The target is a toluene tolerance protein from an unclassified member of the Pelagibacteraceae, or possibly one domain of that protein.

Target sequence: MNNSDGQNNENYDDYVKFVEKNFAVKSIAYGLIPESILSKSDKSDLKNYEASFQNYITKTIYNLSNNATSGEIKLIDIDLKDNIYQINSKIIDGRDSINLYWKVASINSSFKILDVIVENTSYFVTKKSEFSKILRKNRGDIRKLTEEINKI

The starting binder is a minibinder of 81 residues: NEEEDPSWPPEFRRLKKYVLILTGEYKTDDEEEKEEAEEEARLFLKVMIAFVLDLAMDRGDEETIKRYGGEKGLEIYRERQ

Here is the predicted structure of the unmutated complex.
């Protein structure tokens, strides 16, 4: 029995909605791209990149989340620095823990996640490095970045 | 005096609810609200673990991959290689 086909479609939409509700996707997507490339790119190409980025991040978390072990998250504190909230937390699994910081904005009486920092490594800074390599290989053409992240 | 309460500003009420559910500390008499919030809170935890796993895979940290993603996480990592 193919355990991925029917369940993946339903579970995938749950992740799409979760990402849309809880992440500042537009801000993150454009924050990964050098300003010089943003300014020279057509608006339609930027919009296509943004949509593909949202699919890329949703697909990434969908593929990894279904195999996540059970555990718990403990929130430690919330600080305000430079109009961005910093949430200090831990993921706990038995006697082990992983420090997890979140950078969040307050938007319309709710929150939007801007970054996730795992043990001092920013997830989206890591993605910025990956995307920069693709852009450098392709003369800064954001359409090529869009093609590449659509393959994943 | 409006001393800053760094624990939970009002706009983070939904996020606080997720955490309280995941730690077993959330109290409500509204069973429909509780079930919906529990589903979102479990999804929230899974998403955060997915970020941990993706970074671990970027680094080749198989100990972390196995701990938080199990044998299936290791299979995904090997397929990326």
């Amino acid at each position: 029995m193919n355990n991925s086909d029917g369940q993946n479609n339903e579970n995938y939409d749950d992740y799409v909605k979760f990402v849309e509700k809880n992440f500042a996707v537009k801000s993150i997507a454009y924050g990964l791209i050098p300003e010089s490339i943003l300014s020279k790119s057509d608006k339609s190409d930027l919009k296509n990149y943004e949509a593909s980025f949202q699919n890329y991040i949703t697909k990434t978390i969908y593929n990894l989340s279904n195999n996540a072990t059970s555990g718990e998250i403990k929130l430690i504190d919330i600080d305000l620095k430079d109009n961005i909230y910093q949430i200090n937390s831990k993921i706990i699994d038995g006697r082990d823990s992983i420090n997890l910081y979140w950078k969040v904005a307050s938007i319309n009486s709710s929150f939007k996640i801007l970054d996730v920092i795992v043990e001092n490594t920013s997830y989206f800074v890591t993605k910025k490095s990956e995307f920069s390599k693709i852009l450098r290989k392709n003369r800064g053409d954001i359409r090529k970045l869009t093609e590449e992240i659509n393959k994943i | 005096n409006e001393e800053e309460d760094p624990s939970w500003p009002p706009e983070f009420r939904r996020l606080k609810k997720y955490v309280l559910i995941l730690t077993g500390e959330y109290k409500t008499d509204d069973e429909e609200e509780k079930e919906e919030a529990e589903e979102e809170a479990r999804l929230f935890l899974k998403v955060m673990i997915a970020f941990v796993l993706d970074l671990a895979m970027d680094r080749g940290d198989e100990e972390t991959i196995k701990r938080y993603g199990g044998e299936k996480g290791l299979e995904i990592y090997r397929e990326r290689q």

The site spans target helices bearing Phe18, Ile61, Leu64 and Tyr123 and strands bearing Ile73, Tyr85, Trp102, Phe111 and Val116. The binder meets it mainly through its first and second helices. All structures and outcomes here are computed, from scoring the interface of predicted complexes, and none is measured. Each trial is compared with the baseline, the best design so far.

What does G70T do to a binder loop, where Gly70 only grazes the target's Thr69? The design is predicted to bind worse. Thr70 makes a backbone hydrogen bond with the target's Asn67, but the binder's Met48 loses the target's Val116, and its Ala50 loses Ile61 and Ser65. Glycine may permit a loop shape that threonine strains, unsettling the second helix.

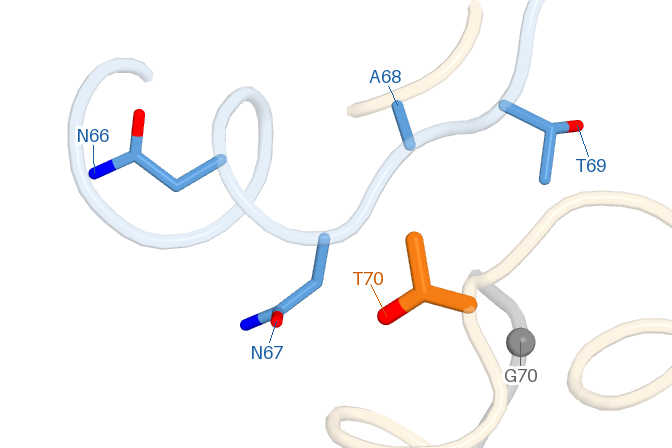
G70T beside the target's Asn67 and Thr69, with the old side chain in gray, the new one in orange and target residues in blue. The close-ups each come from a single predicted structure, whose polar contacts are dashed; only those that persist from model to model count as bonds in the text.

How does L15F/A50L fare? In the binder's first helix, Leu15 touches the target's Trp102 and Phe111; in the second, Ala50 touches the target's Ile61, Leu64 and Ser65. The score stays about level. Phe15 adds the target's Val104 and Ile113, and Leu50 adds Ala68, while the binder's Glu11 loses its hydrogen bond to the target's Ser106. Gains and losses may cancel.

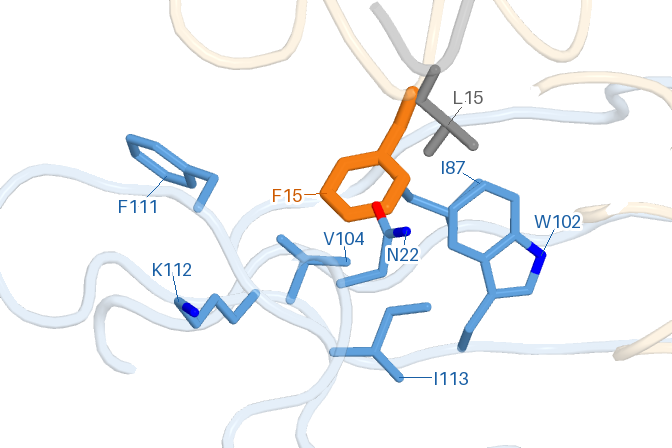
L15F among the target's Trp102, Val104, Phe111 and Ile113.

What follows from L45H, where the second helix's Leu45 rests against the target's Gly71? Predicted binding is essentially unchanged. His45 hydrogen-bonds to that glycine's backbone and touches the target's Ile73, which the binder's Leu22 now loses. Exposed backbone seems to accommodate a polar neighbor without rewarding it.

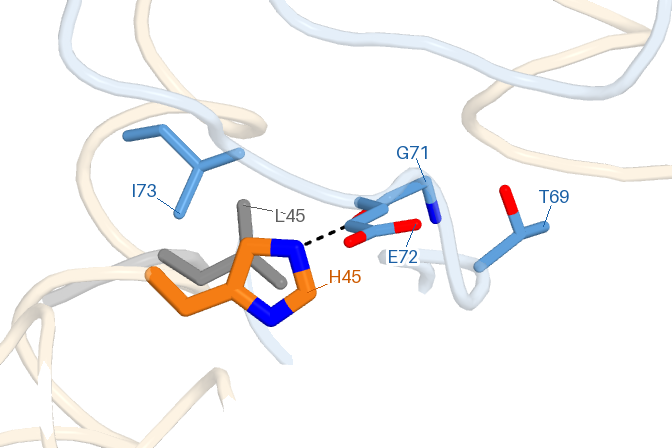
L45H near the target's Gly71 and Ile73.

Does P6E matter, in a binder loop where Pro6 has no lasting contact with the target? It scores alongside the baseline. Glu6 finds no partner either, so the added charge probably just faces solvent.

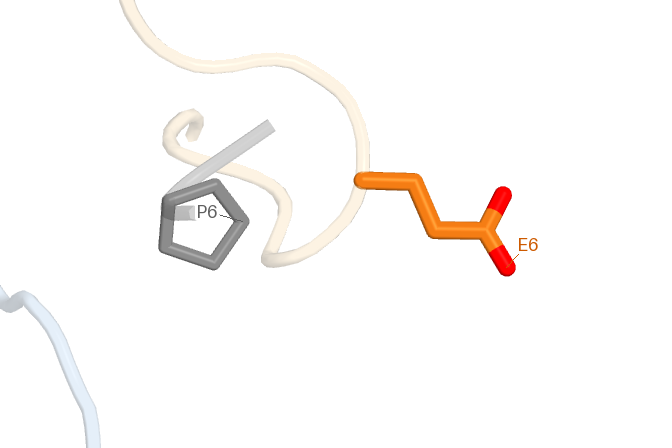
P6E, with the old binder overlaid on the new pose and no target residue close enough to draw.

What about I76L in the fourth helix, where Ile76 leans on the target's Leu64? No real change in affinity is expected. Leu76 only brushes that leucine, which suggests that this contact contributes little.

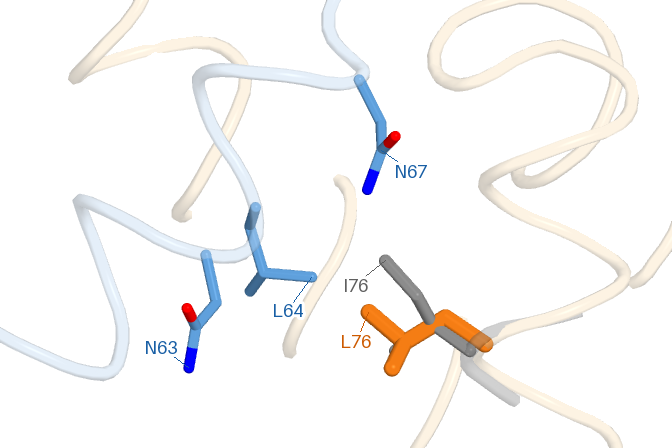
I76L near the target's Asn63, Leu64 and Asn67.

Where does L55M/K72S lead? The second helix's Leu55 lies against the target's Val118, Thr121, Tyr123 and Thr126, and the fourth helix's Lys72 against the target's Asn67. The pair is comparable to the baseline by the score. Met55 gives up Thr126 but keeps the rest, and Ser72 hydrogen-bonds to Asn67. Methionine plausibly preserves enough of the nonpolar cover.

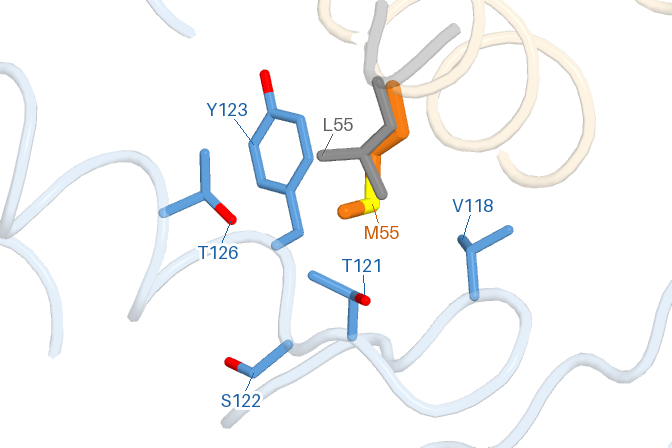
L55M beside the target's Val118, Thr121, Tyr123 and Thr126.

How is the interface affected by E4R/L43V? Glu4 sits in a loop with no steady partner, and the second helix's Leu43 meets the target's Asp14, Tyr15 and Phe18. The design is predicted to bind about as well. Arg4 stays unengaged, and the shorter Val43 drops Asp14 while keeping both aromatic rings, probably the more useful partners for a hydrophobic side chain.

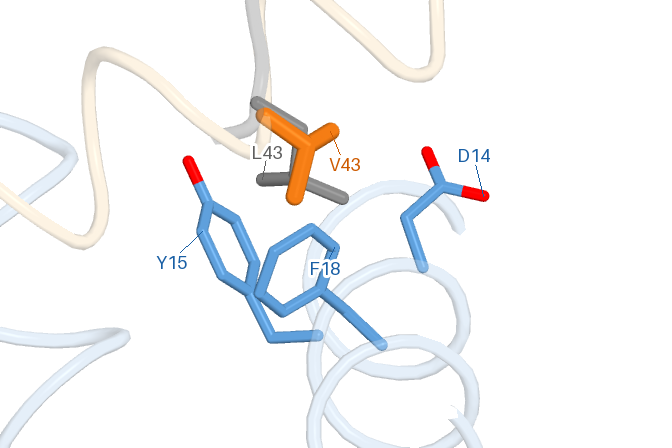
L43V facing the target's Asp14, Tyr15 and Phe18.

Does branching matter in L53I, where the second helix's Leu53 touches the target's Leu64? The score hardly moves. Ile53 touches the same residue, so either hydrophobic shape appears to serve.

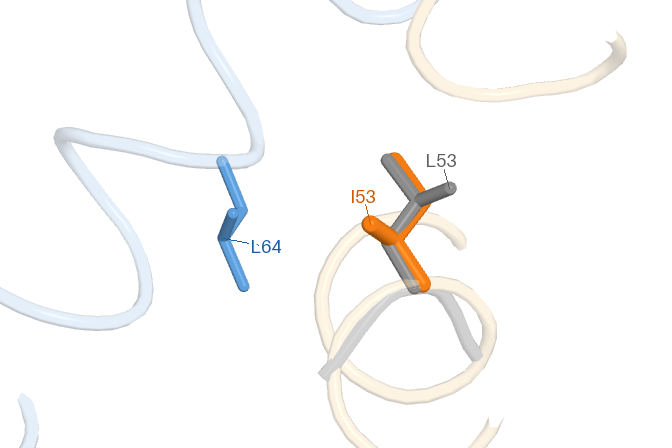
L53I next to the target's Leu64.

What happens when E4N removes the charge from the unpartnered loop residue Glu4? This trial roughly ties with the baseline. Asn4, like arginine before it, makes no lasting contact, so the position likely lies outside the interface.

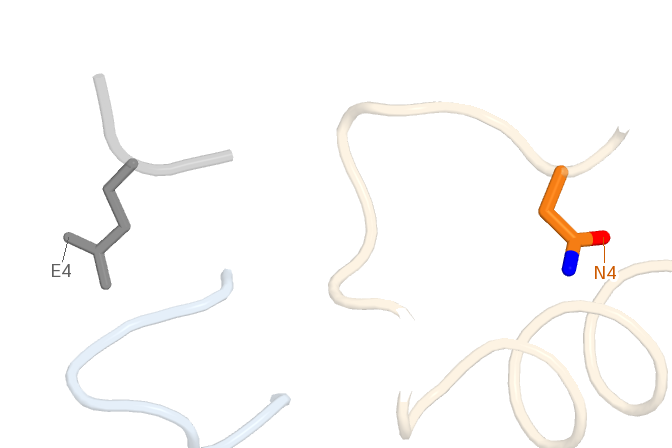
E4N, with the old binder overlaid on the new pose and no target residue within drawing range.

What comes of F12L/E39K? The first helix's Phe12 touches the target's Tyr85, Val104 and Phe111, while the second helix's Glu39 has no steady partner. The design is predicted to bind better, and it becomes the baseline. Leu12 exchanges Val104 for the target's Ile78, and Lys39 reaches the target's Glu10 and forms a salt bridge with Asp14. A positive charge should suit that acidic patch, and leucine may seat the first helix differently, but the trial cannot divide the credit between the swaps.

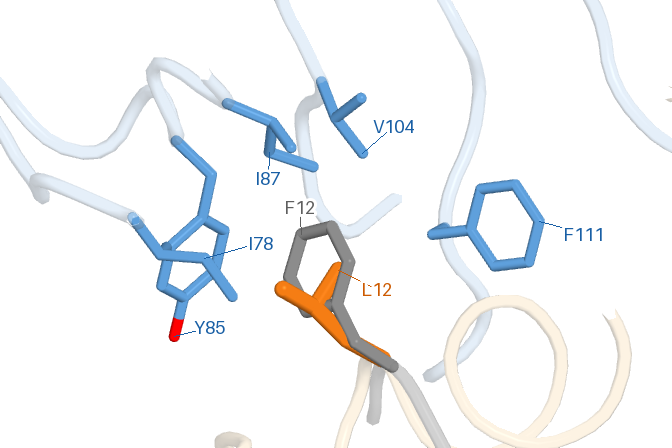
F12L among the target's Ile78, Tyr85, Val104 and Phe111.

How does R14Q/L43V compare? The first helix's Arg14 touches the target's Phe111 and hydrogen-bonds to its backbone, Asn22 and Ser110, but also lies near the like-charged Lys21. The binder's Leu43 touches the target's Glu10, Asp14, Tyr15 and Phe18. Expected affinity stays much the same. Gln14 retains only Phe111, and Val43 again drops Asp14. Relief from charge repulsion may offset the lost hydrogen bonds.

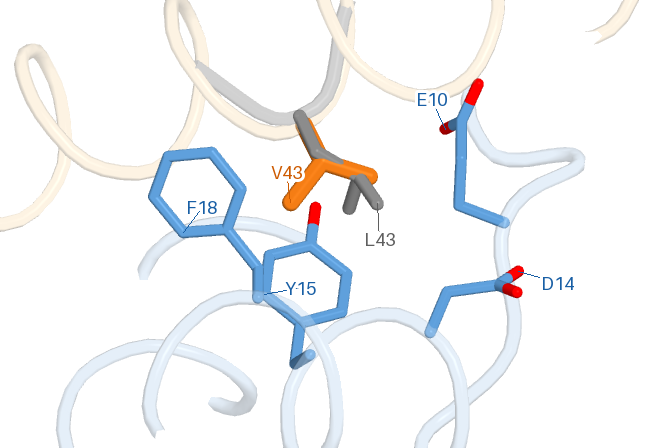
L43V beside the target's Glu10, Asp14, Tyr15 and Phe18.

What is the effect of F51W, where the second helix's Phe51 nestles among the target's Phe23, Ile61, Val116 and Tyr123? The swap is expected to reduce affinity. Trp51 keeps those neighbors and adds the target's Ile57, yet elsewhere the binder's Lys39 loses its packing against the target's Asp14, and the binder's Tyr18 leaves the target's Phe18. The larger ring probably overfills the pocket and nudges the binder out of place.

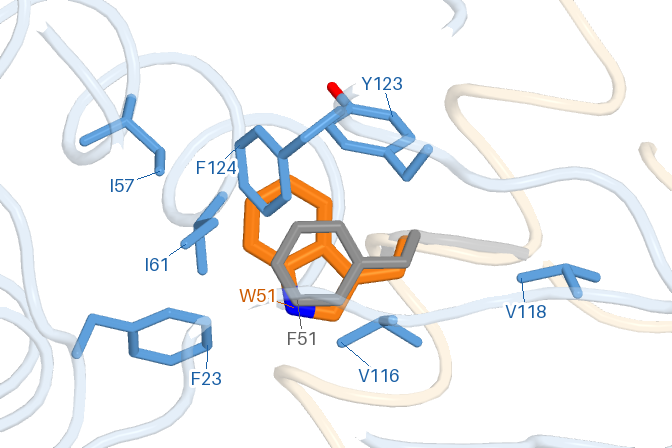
F51W among the target's Phe23, Ile57, Ile61, Val116 and Tyr123.

What does Y18F change in the first helix, where Tyr18 touches the target's Phe18 and hydrogen-bonds to its Asn22? The design is superior by the score and takes over as the baseline. The pose shifts, and the binder's new phenylalanine lies against the target's Val104 and Phe111. The binder's Leu15 gains the target's Tyr85 and its Lys16 gains Leu75, while its Trp8 and Pro9 lose their contacts with the target's strands. Without a hydroxyl needing a polar partner, the ring can presumably settle onto a hydrophobic surface.

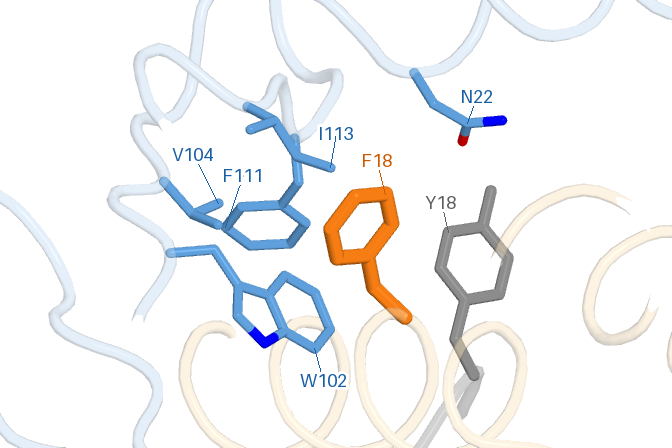
Y18F, with the old binder overlaid on the new pose, near the target's Asn22, Val104 and Phe111.

Are the basic residues interchangeable in K16R/R67K? The first helix's Lys16 touches the target's Leu75, and the third helix's Arg67 forms a salt bridge with the target's Asp96 and a hydrogen bond to the backbone of Asp93. The score is nearly the same. Arg16 only skims the target's Leu75 and Ile78, and Lys67 loses the hydrogen bond but keeps the salt bridge. Positive charge may be all that Asp96 asks for.

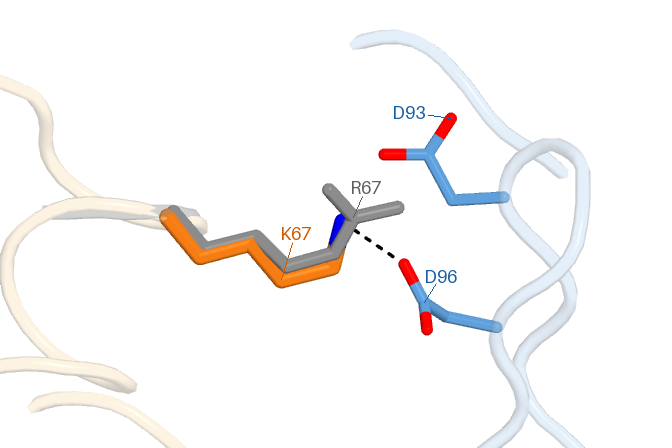
R67K near the target's Asp93 and Asp96.

And P9S/L15A? The loop residue Pro9 now has no stable contact, while Leu15 touches the target's Tyr85 and Phe111. The design scores neither above nor below the baseline to any clear degree. Ser9 remains free, and Ala15 still reaches both rings. The first helix seemingly sits close enough here for a methyl group to suffice.

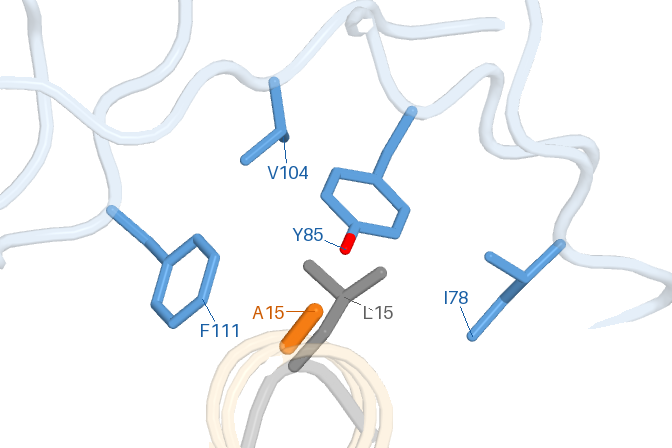
L15A near the target's Ile78, Tyr85, Val104 and Phe111.

How does T23V/D54E turn out? The first helix's Thr23 touches the target's Ile73 and Trp102. The second helix's Asp54 lies against the target's Leu64, hydrogen-bonds to Tyr123 and forms a salt bridge with Lys127. Predicted binding holds steady. Val23 and Glu54 keep all these interactions, probably because one preserves shape and the other charge.

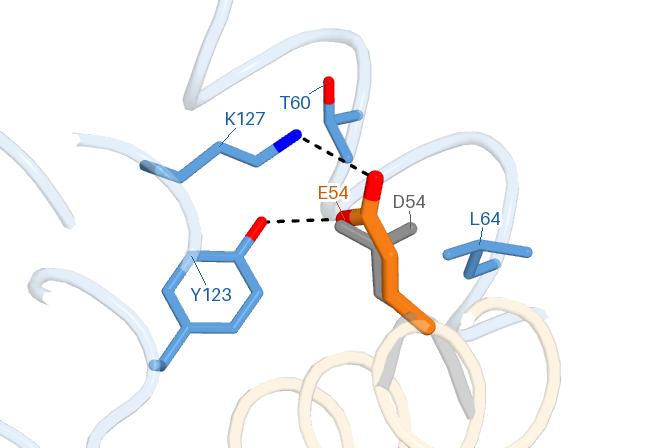
D54E beside the target's Leu64, Tyr123 and Lys127.

What results from V19M, where the first helix's Val19 sits among the target's Leu75, Ile78, Ile87 and Trp102? It scores below the baseline. Met19 keeps only Trp102 and picks up the target's Ile73, while the binder's Lys16, Thr23 and Glu25 each lose contact with a strand residue. The longer chain probably cannot fit where the compact valine does, and displaces the helix.

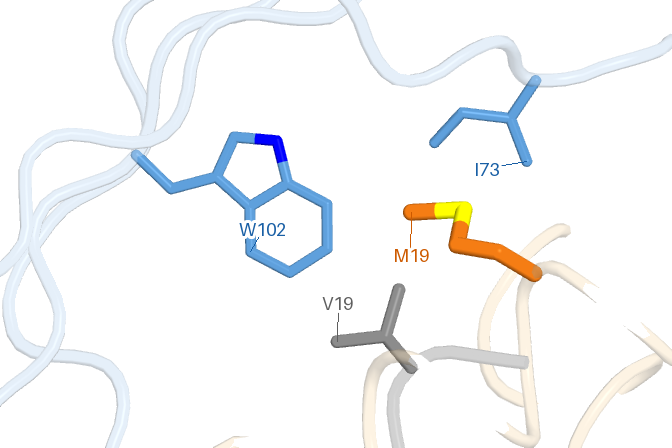
V19M, with the old binder overlaid on the new pose, beside the target's Ile73 and Trp102.

What does methionine do in I76M, where the binder's Ile76 still rests on the target's Leu64? The prediction is for similar affinity. Met76 keeps Leu64 and extends to the target's Asn63. With leucine also tolerated, this looks like an undemanding edge position.

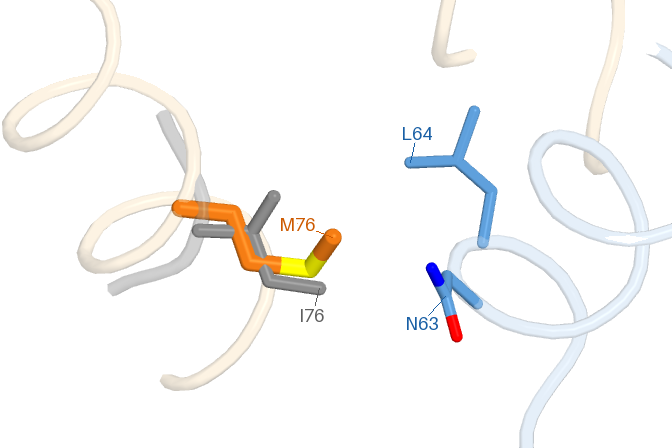
I76M next to the target's Asn63 and Leu64.

How does the binder respond to E25S/R80K? The loop residue Glu25 touches the target's Lys74 and hydrogen-bonds to the backbone of Leu75, and the fourth helix's Arg80 just grazes the target's Leu64. By the score, the design is on a par with the baseline. Neither Ser25 nor Lys80 holds a steady contact, so the lost interactions, probably exposed to water, seem to be worth little.

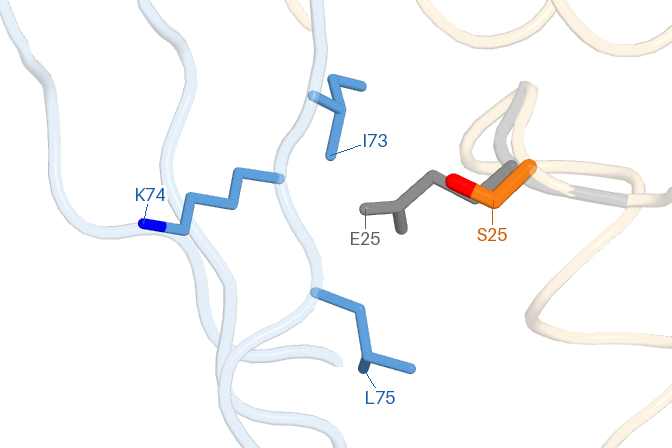
E25S near the target's Ile73, Lys74 and Leu75.

The best design overall carries F12L/E39K/Y18F. It is predicted to bind far better than the starting binder, and its interface is modelled with confidence.

Final sequence: NEEEDPSWPPELRRLKKFVLILTGEYKTDDEEEKEEAEKEARLFLKVMIAFVLDLAMDRGDEETIKRYGGEKGLEIYRERQ

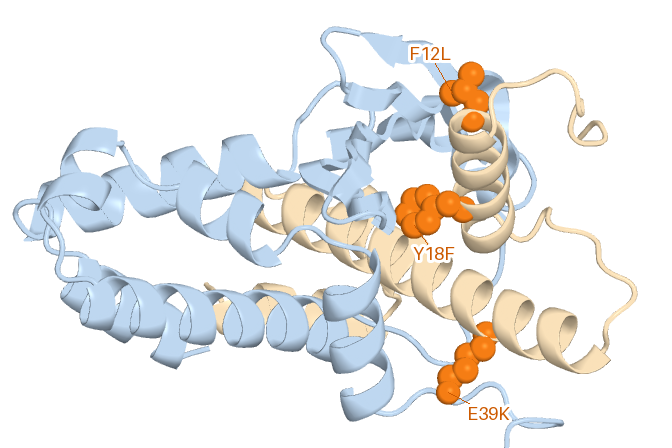
The final complex, with the target in pale blue, the binder in pale orange and the side chains that differ from the start as orange spheres.

What, then, does this target want from a binder? The predictions favor a well-fitted hydrophobic face across two helices. On the binder's second helix, Phe44, Val47, Met48, Phe51, Val52 and Leu55 cover a surface that includes the target's Phe18, Phe23, Ile61, Trp102, Val116 and Val118, though of these binder positions only 51 and 55 are probed. Position 51 favors phenylalanine over tryptophan. On the first helix, position 18 favors a ring without a hydroxyl, facing the target's Val104 and Phe111, and position 19 favors compact valine over methionine. Leucine at 12 is favored in combination with lysine at 39.

Around that core, the favored model pairs opposite charges: the binder's Lys39 with the target's Asp14, an acid at binder position 54 with Lys127, and a base at binder position 67 with Asp96. Binder positions 4, 6, 15, 43, 53 and 76 tolerate the replacements tried, with no predicted gain. The predictions argue against extra bulk at 19 and 51 and against threonine in place of the binder's Gly70, where a new local contact comes at the apparent expense of the fit elsewhere.